The site considered here, on a DUF2188 domain-containing protein from Terribacillus, is largely polar. Glutamates, amides and basic side chains are spread over helix, strand and loop, with few hydrophobic residues among them, and an antibody Fv must compete with water for this surface. All structures and binding effects below are computed, and none is an experimental result.

Target: MTEKSDQYFEDRANSDEARYHVVPNADEGWGIKREGSEDHEYTASSKSDVVEEAKKRAQDAGTMAIIHDDNGQIEEQHNYES

Starting Fv: VH: QVQLQESGAEVMKPGASVKISCKATGYTFTGYFMEWVKQRPGHGLEWIGEIAEFLGYIYYNEKFKGKATFTADTSSNTAYMQLSSLTSEDSAVYYCARDFLSRIYWGQGTTLTVSS VL: DIELTQSPATLSVTPGDSVSLSCRASQSVENFLHWYQQKSHESPRLLIKYASTLASGIPSRFSGSGSGTDFTLSINSVETEDFGMYFCQQANTPPVTFGGGTKLEIK

Numbering is sequential along each chain. Binder residues are marked HC (heavy chain) or LC (light chain), and unmarked residues belong to the target. Each candidate is compared with the parent sequence, the best design up to that point.

HC L101N is predicted to bind the target more tightly. The leucine in CDR-H3 lies against Glu17 and Ala18, whereas the asparagine keeps only the Glu17 contact, and HC Tyr57 leaves Gly72. An amide may suit this polar spot better, although the contacts do not explain the gain. The mutation is carried forward.

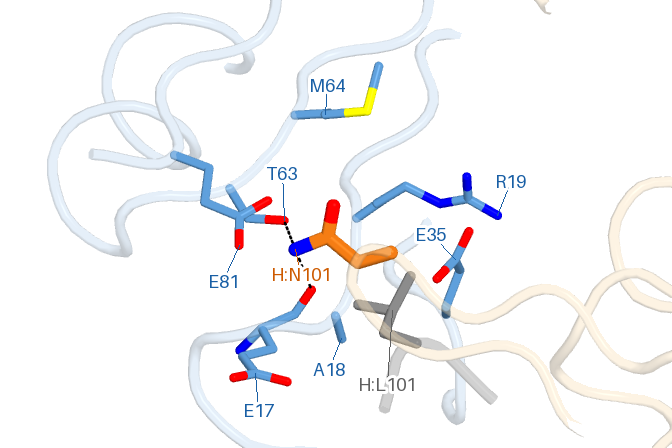
HC L101N near Glu17, Ala18 and Arg19, with the old side chain gray, the new one orange and target residues blue. Dashes in these pictures mark polar contacts in a single prediction; the text counts only contacts that most of the models share.

The LC F32L, LC T53K candidate is judged far better in predicted binding. In CDR-L1, leucine retains the phenylalanine's contact with Met64 but gives up Gln77 and Asn79. In CDR-L2, lysine replaces a threonine with no steady contact and forms salt bridges to Glu17 and Glu81. LC Lys49 also pairs with Glu17, and LC Asn31 hydrogen-bonds to Asn79 and the Glu81 backbone, while the HC Asp99 salt bridge to Arg19 is lost. Charge complementarity is a plausible cause, but neither mutation is tested alone. Both join the parent sequence.

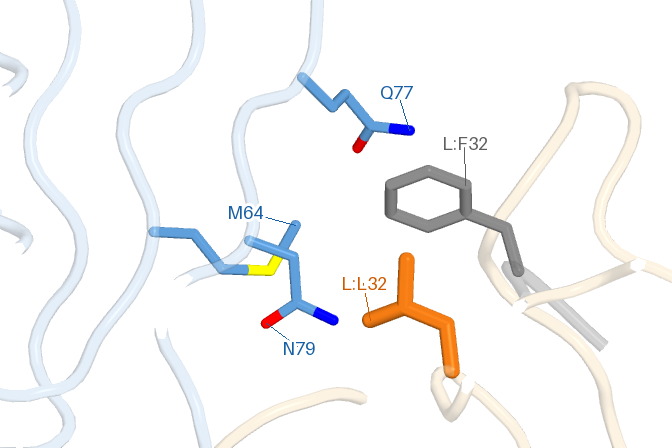
LC F32L beside Met64, Gln77 and Asn79.

With HC F54G, the modelled hold on the target loosens greatly, and no reliable complex emerges. The CDR-H2 phenylalanine rests against Lys33 and Glu35, and its backbone hydrogen-bonds to Lys33. Glycine probably both removes the cover from these long side chains and makes the loop too flexible.

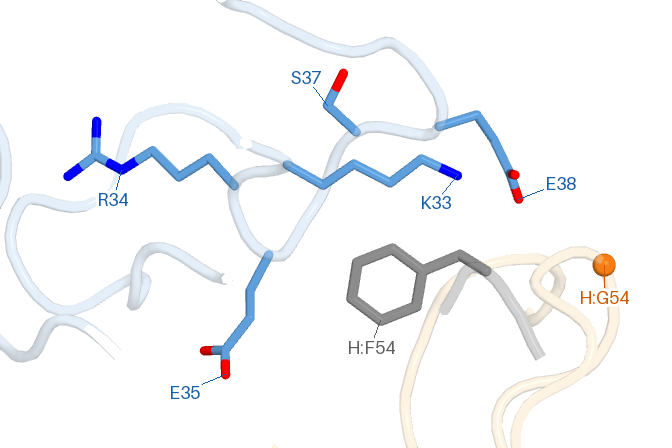
HC F54G laid onto the parent pose, near Lys33, Arg34 and Glu35.

HC Y57A with HC D99H is expected to bind far more loosely. The CDR-H2 tyrosine spans His68, Gln73 and Ile74, a surface too broad for alanine, while the CDR-H3 aspartate only grazes Arg19. The candidate cannot be placed with confidence, and the two effects cannot be separated.

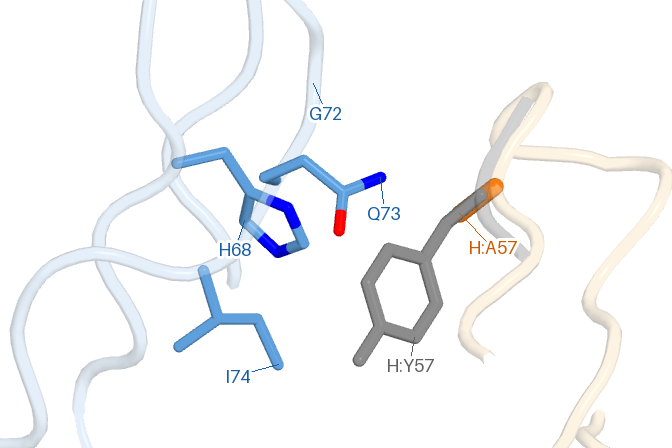
HC Y57A laid onto the parent pose, near His68, Gln73 and Ile74.

For LC Y50N, computed binding is worse. The CDR-L2 tyrosine contacts Met64 and Glu81, and asparagine offers a hydrogen bond to Glu81 instead. The binder moves, and Glu81 loses its salt bridge to LC Lys53 and its backbone bond to LC Asn31. The new bond apparently fails to repay this disruption.

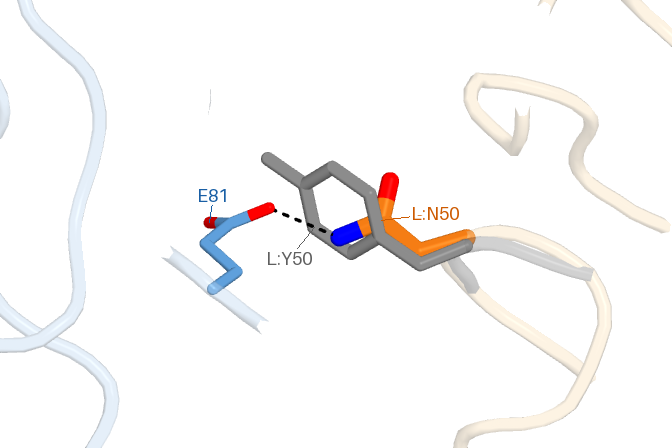
LC Y50N beside Glu81, with the old binder laid onto the new pose.

With HC F33P and HC Y105R, the predicted grip weakens sharply, leaving no dependable binding mode. The CDR-H1 phenylalanine lies against His21, whereas the CDR-H3 tyrosine has no lasting target contact. Proline removes an aromatic face and constrains the backbone, though the arginine could also disturb its own loop.

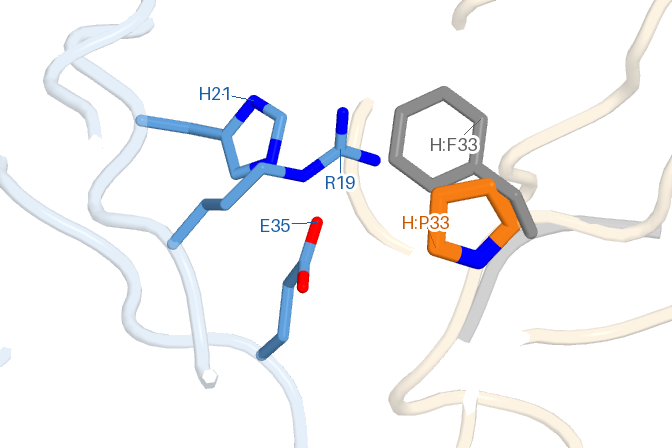
HC F33P near Arg19, His21 and Glu35.

HC T28K with HC G31L, both in CDR-H1, is modelled as binding more tightly. Lysine forms a salt bridge to Glu38 where threonine had no steady partner. Leucine preserves the glycine's main-chain hydrogen bond to Gly36 and adds side-chain contact with Gly36 and Glu38. HC Thr30 releases Glu38, and HC Phe100 reaches Asn14. Charge pairing and added burial may both contribute, and the pair enters the parent sequence.

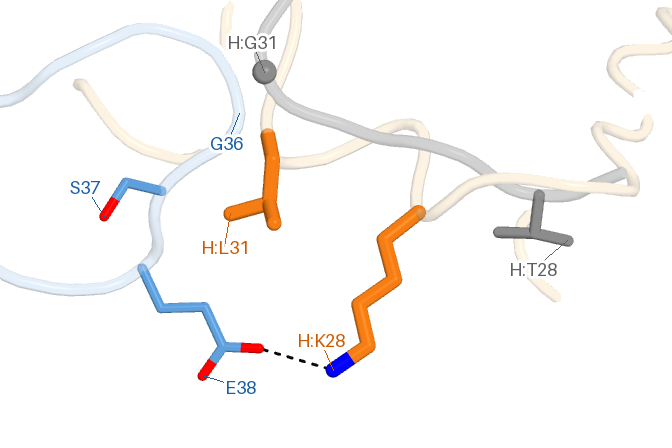
HC G31L and HC T28K beside Gly36, Ser37 and Glu38.

The LC Y50G candidate is judged about equivalent in predicted binding. The tyrosine's contacts with Met64 and Glu81 disappear, as does the LC Asn31 bond to the Glu81 backbone, but LC Lys49 gains a salt bridge to Glu81. The ring thus seems dispensable when lysines keep Glu81 engaged. The parent sequence is retained.

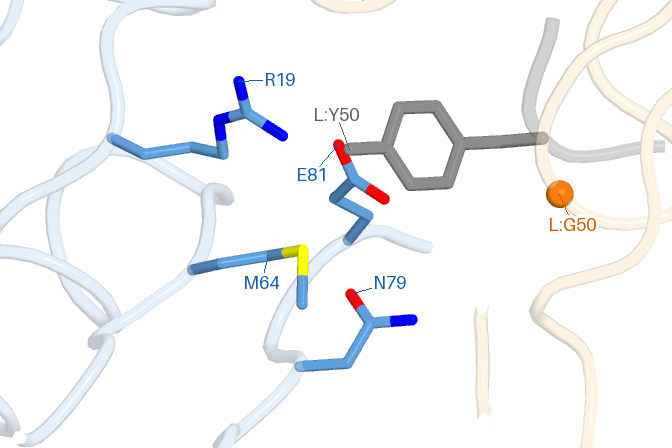
LC Y50G near Met64, Asn79 and Glu81.

With HC L55Q, the computed hold loosens markedly, and the binder finds no convincing placement. The CDR-H2 leucine sits against His21 and Lys33. Glutamine is similar in size but polar and lacks leucine's branching, which suggests that this spot needs a well-fitted nonpolar group.

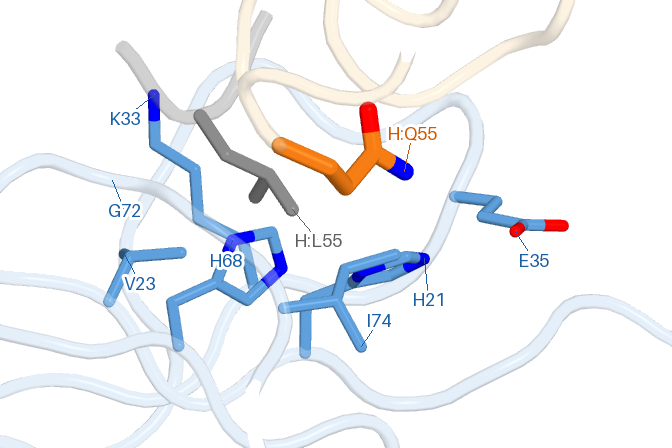
HC L55Q among His21, Val23 and Lys33.

HC Y57K with LC S56D is predicted to bind much more loosely. Lysine touches Gly72 in place of the tyrosine's His68, Gln73 and Ile74, and the CDR-L2 aspartate loses the serine's faint contact with Glu10, which may repel it. The binder repositions, and the HC Ile58 backbone bond to Gln73 breaks. New contacts, including a restored salt bridge from HC Asp99 to Arg19, evidently do not compensate.

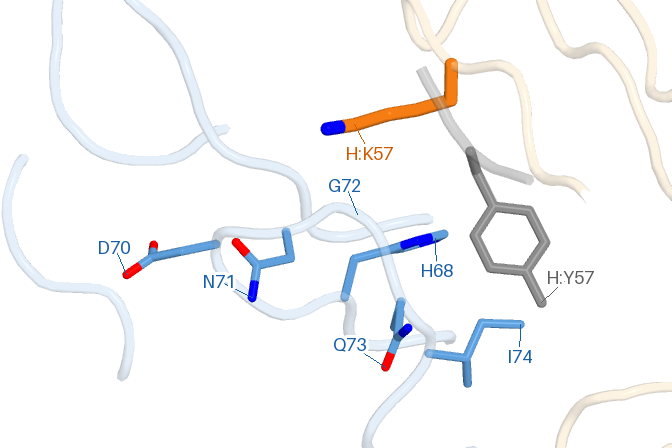
HC Y57K near His68, Gly72, Gln73 and Ile74.

For LC E30S with LC Y50H, modelled binding is essentially equivalent. Serine drops the CDR-L1 glutamate's marginal contact with Asn79. Histidine leaves Met64 but touches and hydrogen-bonds to Glu81. As with glycine here, LC Lys49 gains Glu81 while LC Asn31 loses its backbone bond, so the exchanges may cancel. Neither mutation is kept.

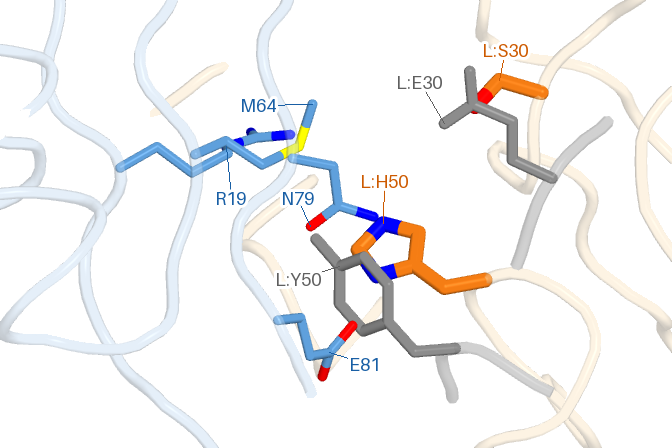
LC Y50H and LC E30S near Met64, Asn79 and Glu81.

With HC F33P and HC Y57W, the expected hold becomes far looser. Proline keeps the phenylalanine's contact with Glu35 but not His21, and tryptophan meets His68 and Gly72 while leaving Gln73 and Ile74. In the altered complex, HC Ile58 loses its bond to Gln73, and HC Phe100 leaves Asn14 and Ala18. Either mutation could be responsible.

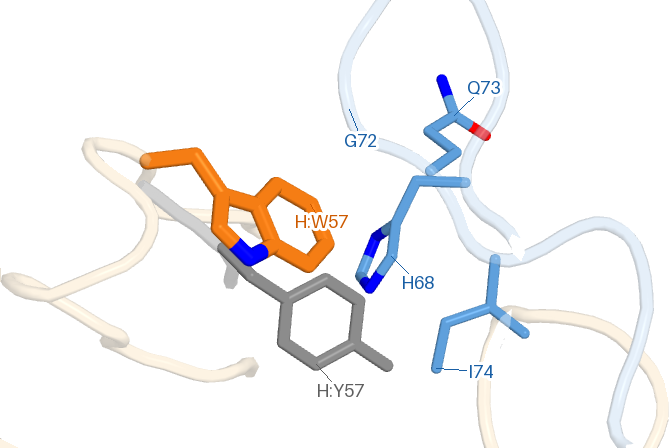
HC Y57W near His68, Gly72, Gln73 and Ile74.

HC L55Y with HC R98Q is computed to bind far more weakly, with no credible complex. Tyrosine may be too bulky for the leucine's place against His21 and Lys33. The arginine has no persistent target contact, but it could support CDR-H3, so the cause is uncertain.

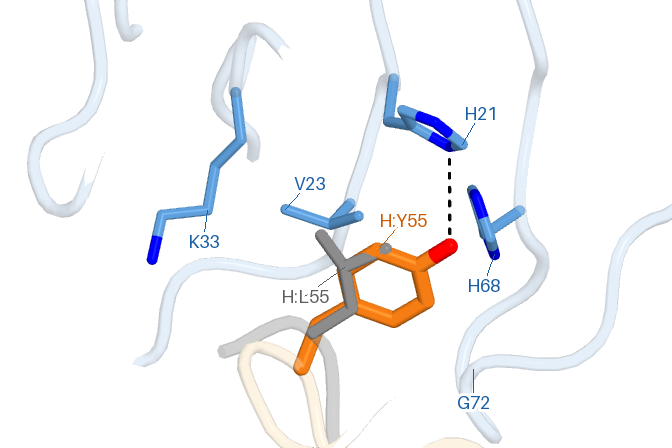
HC L55Y among His21, Val23 and Lys33.

The HC Y57R, LC Y50G candidate is judged far worse in predicted binding. Arginine abandons the tyrosine's patch and merely brushes Gly72, while glycine again forfeits Met64 and Glu81. Hydrogen bonds from HC Ile58 to Gln73 and HC Asn101 to Thr63 are among the losses. Because LC Y50G alone is about neutral, the arginine is the likely cause.

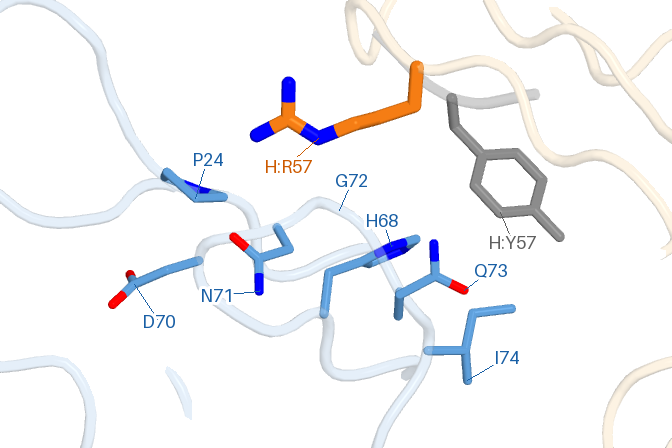
HC Y57R near His68, Gly72, Gln73 and Ile74.

With HC Y57W and HC N101S, the modelled hold slackens considerably. Tryptophan keeps Gln73 and Ile74 but not His68. In the parent sequence, the asparagine now hydrogen-bonds to Thr63, Glu81 and the Glu17 backbone, and the shorter serine trades these for a bond to Arg19. The binder is displaced, and HC Ile58 again releases Gln73. Both mutations may contribute.

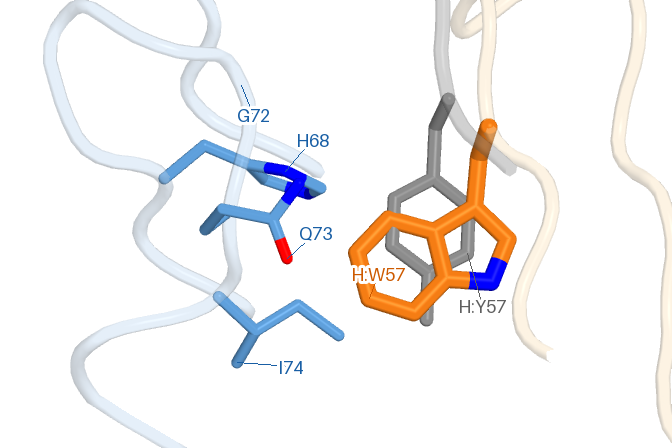
HC Y57W beside His68, Gln73 and Ile74.

The best design overall carries HC T28K, HC G31L, HC L101N, LC F32L and LC T53K. It has a confidently modelled interface and is predicted to bind far better than the starting Fv.

Final Fv: VH: QVQLQESGAEVMKPGASVKISCKATGYKFTLYFMEWVKQRPGHGLEWIGEIAEFLGYIYYNEKFKGKATFTADTSSNTAYMQLSSLTSEDSAVYYCARDFNSRIYWGQGTTLTVSS VL: DIELTQSPATLSVTPGDSVSLSCRASQSVENLLHWYQQKSHESPRLLIKYASKLASGIPSRFSGSGSGTDFTLSINSVETEDFGMYFCQQANTPPVTFGGGTKLEIK

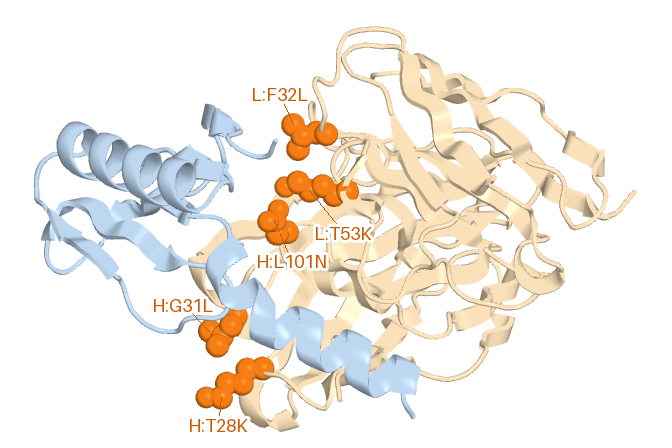
The final complex, with the target pale blue, the binder pale orange and the mutated side chains as orange spheres.

The predictions favor an aromatic and aliphatic core flanked by lysines that meet the target's glutamates. HC Phe54 and HC Leu55 against Lys33, Glu35 and His21 have the clearest support, since single mutations to glycine and glutamine, respectively, are very costly. HC Tyr57 on His68, Gln73 and Ile74, and HC Phe33 on His21, also appear worth keeping, although both are only mutated in pairs. Around this core, the models prefer HC Lys28 toward Glu38, LC Lys53 toward Glu81, leucines at HC 31 and LC 32, and a hydrogen-bonding amide at HC 101. LC 50 tolerates glycine or histidine, but asparagine is disfavored. Predicted binding argues against proline at HC 33, tyrosine at HC 55, and alanine, tryptophan or a basic residue at HC 57. Positive charge appears useful where it reaches a carboxylate, but is a poor substitute for a well-seated ring.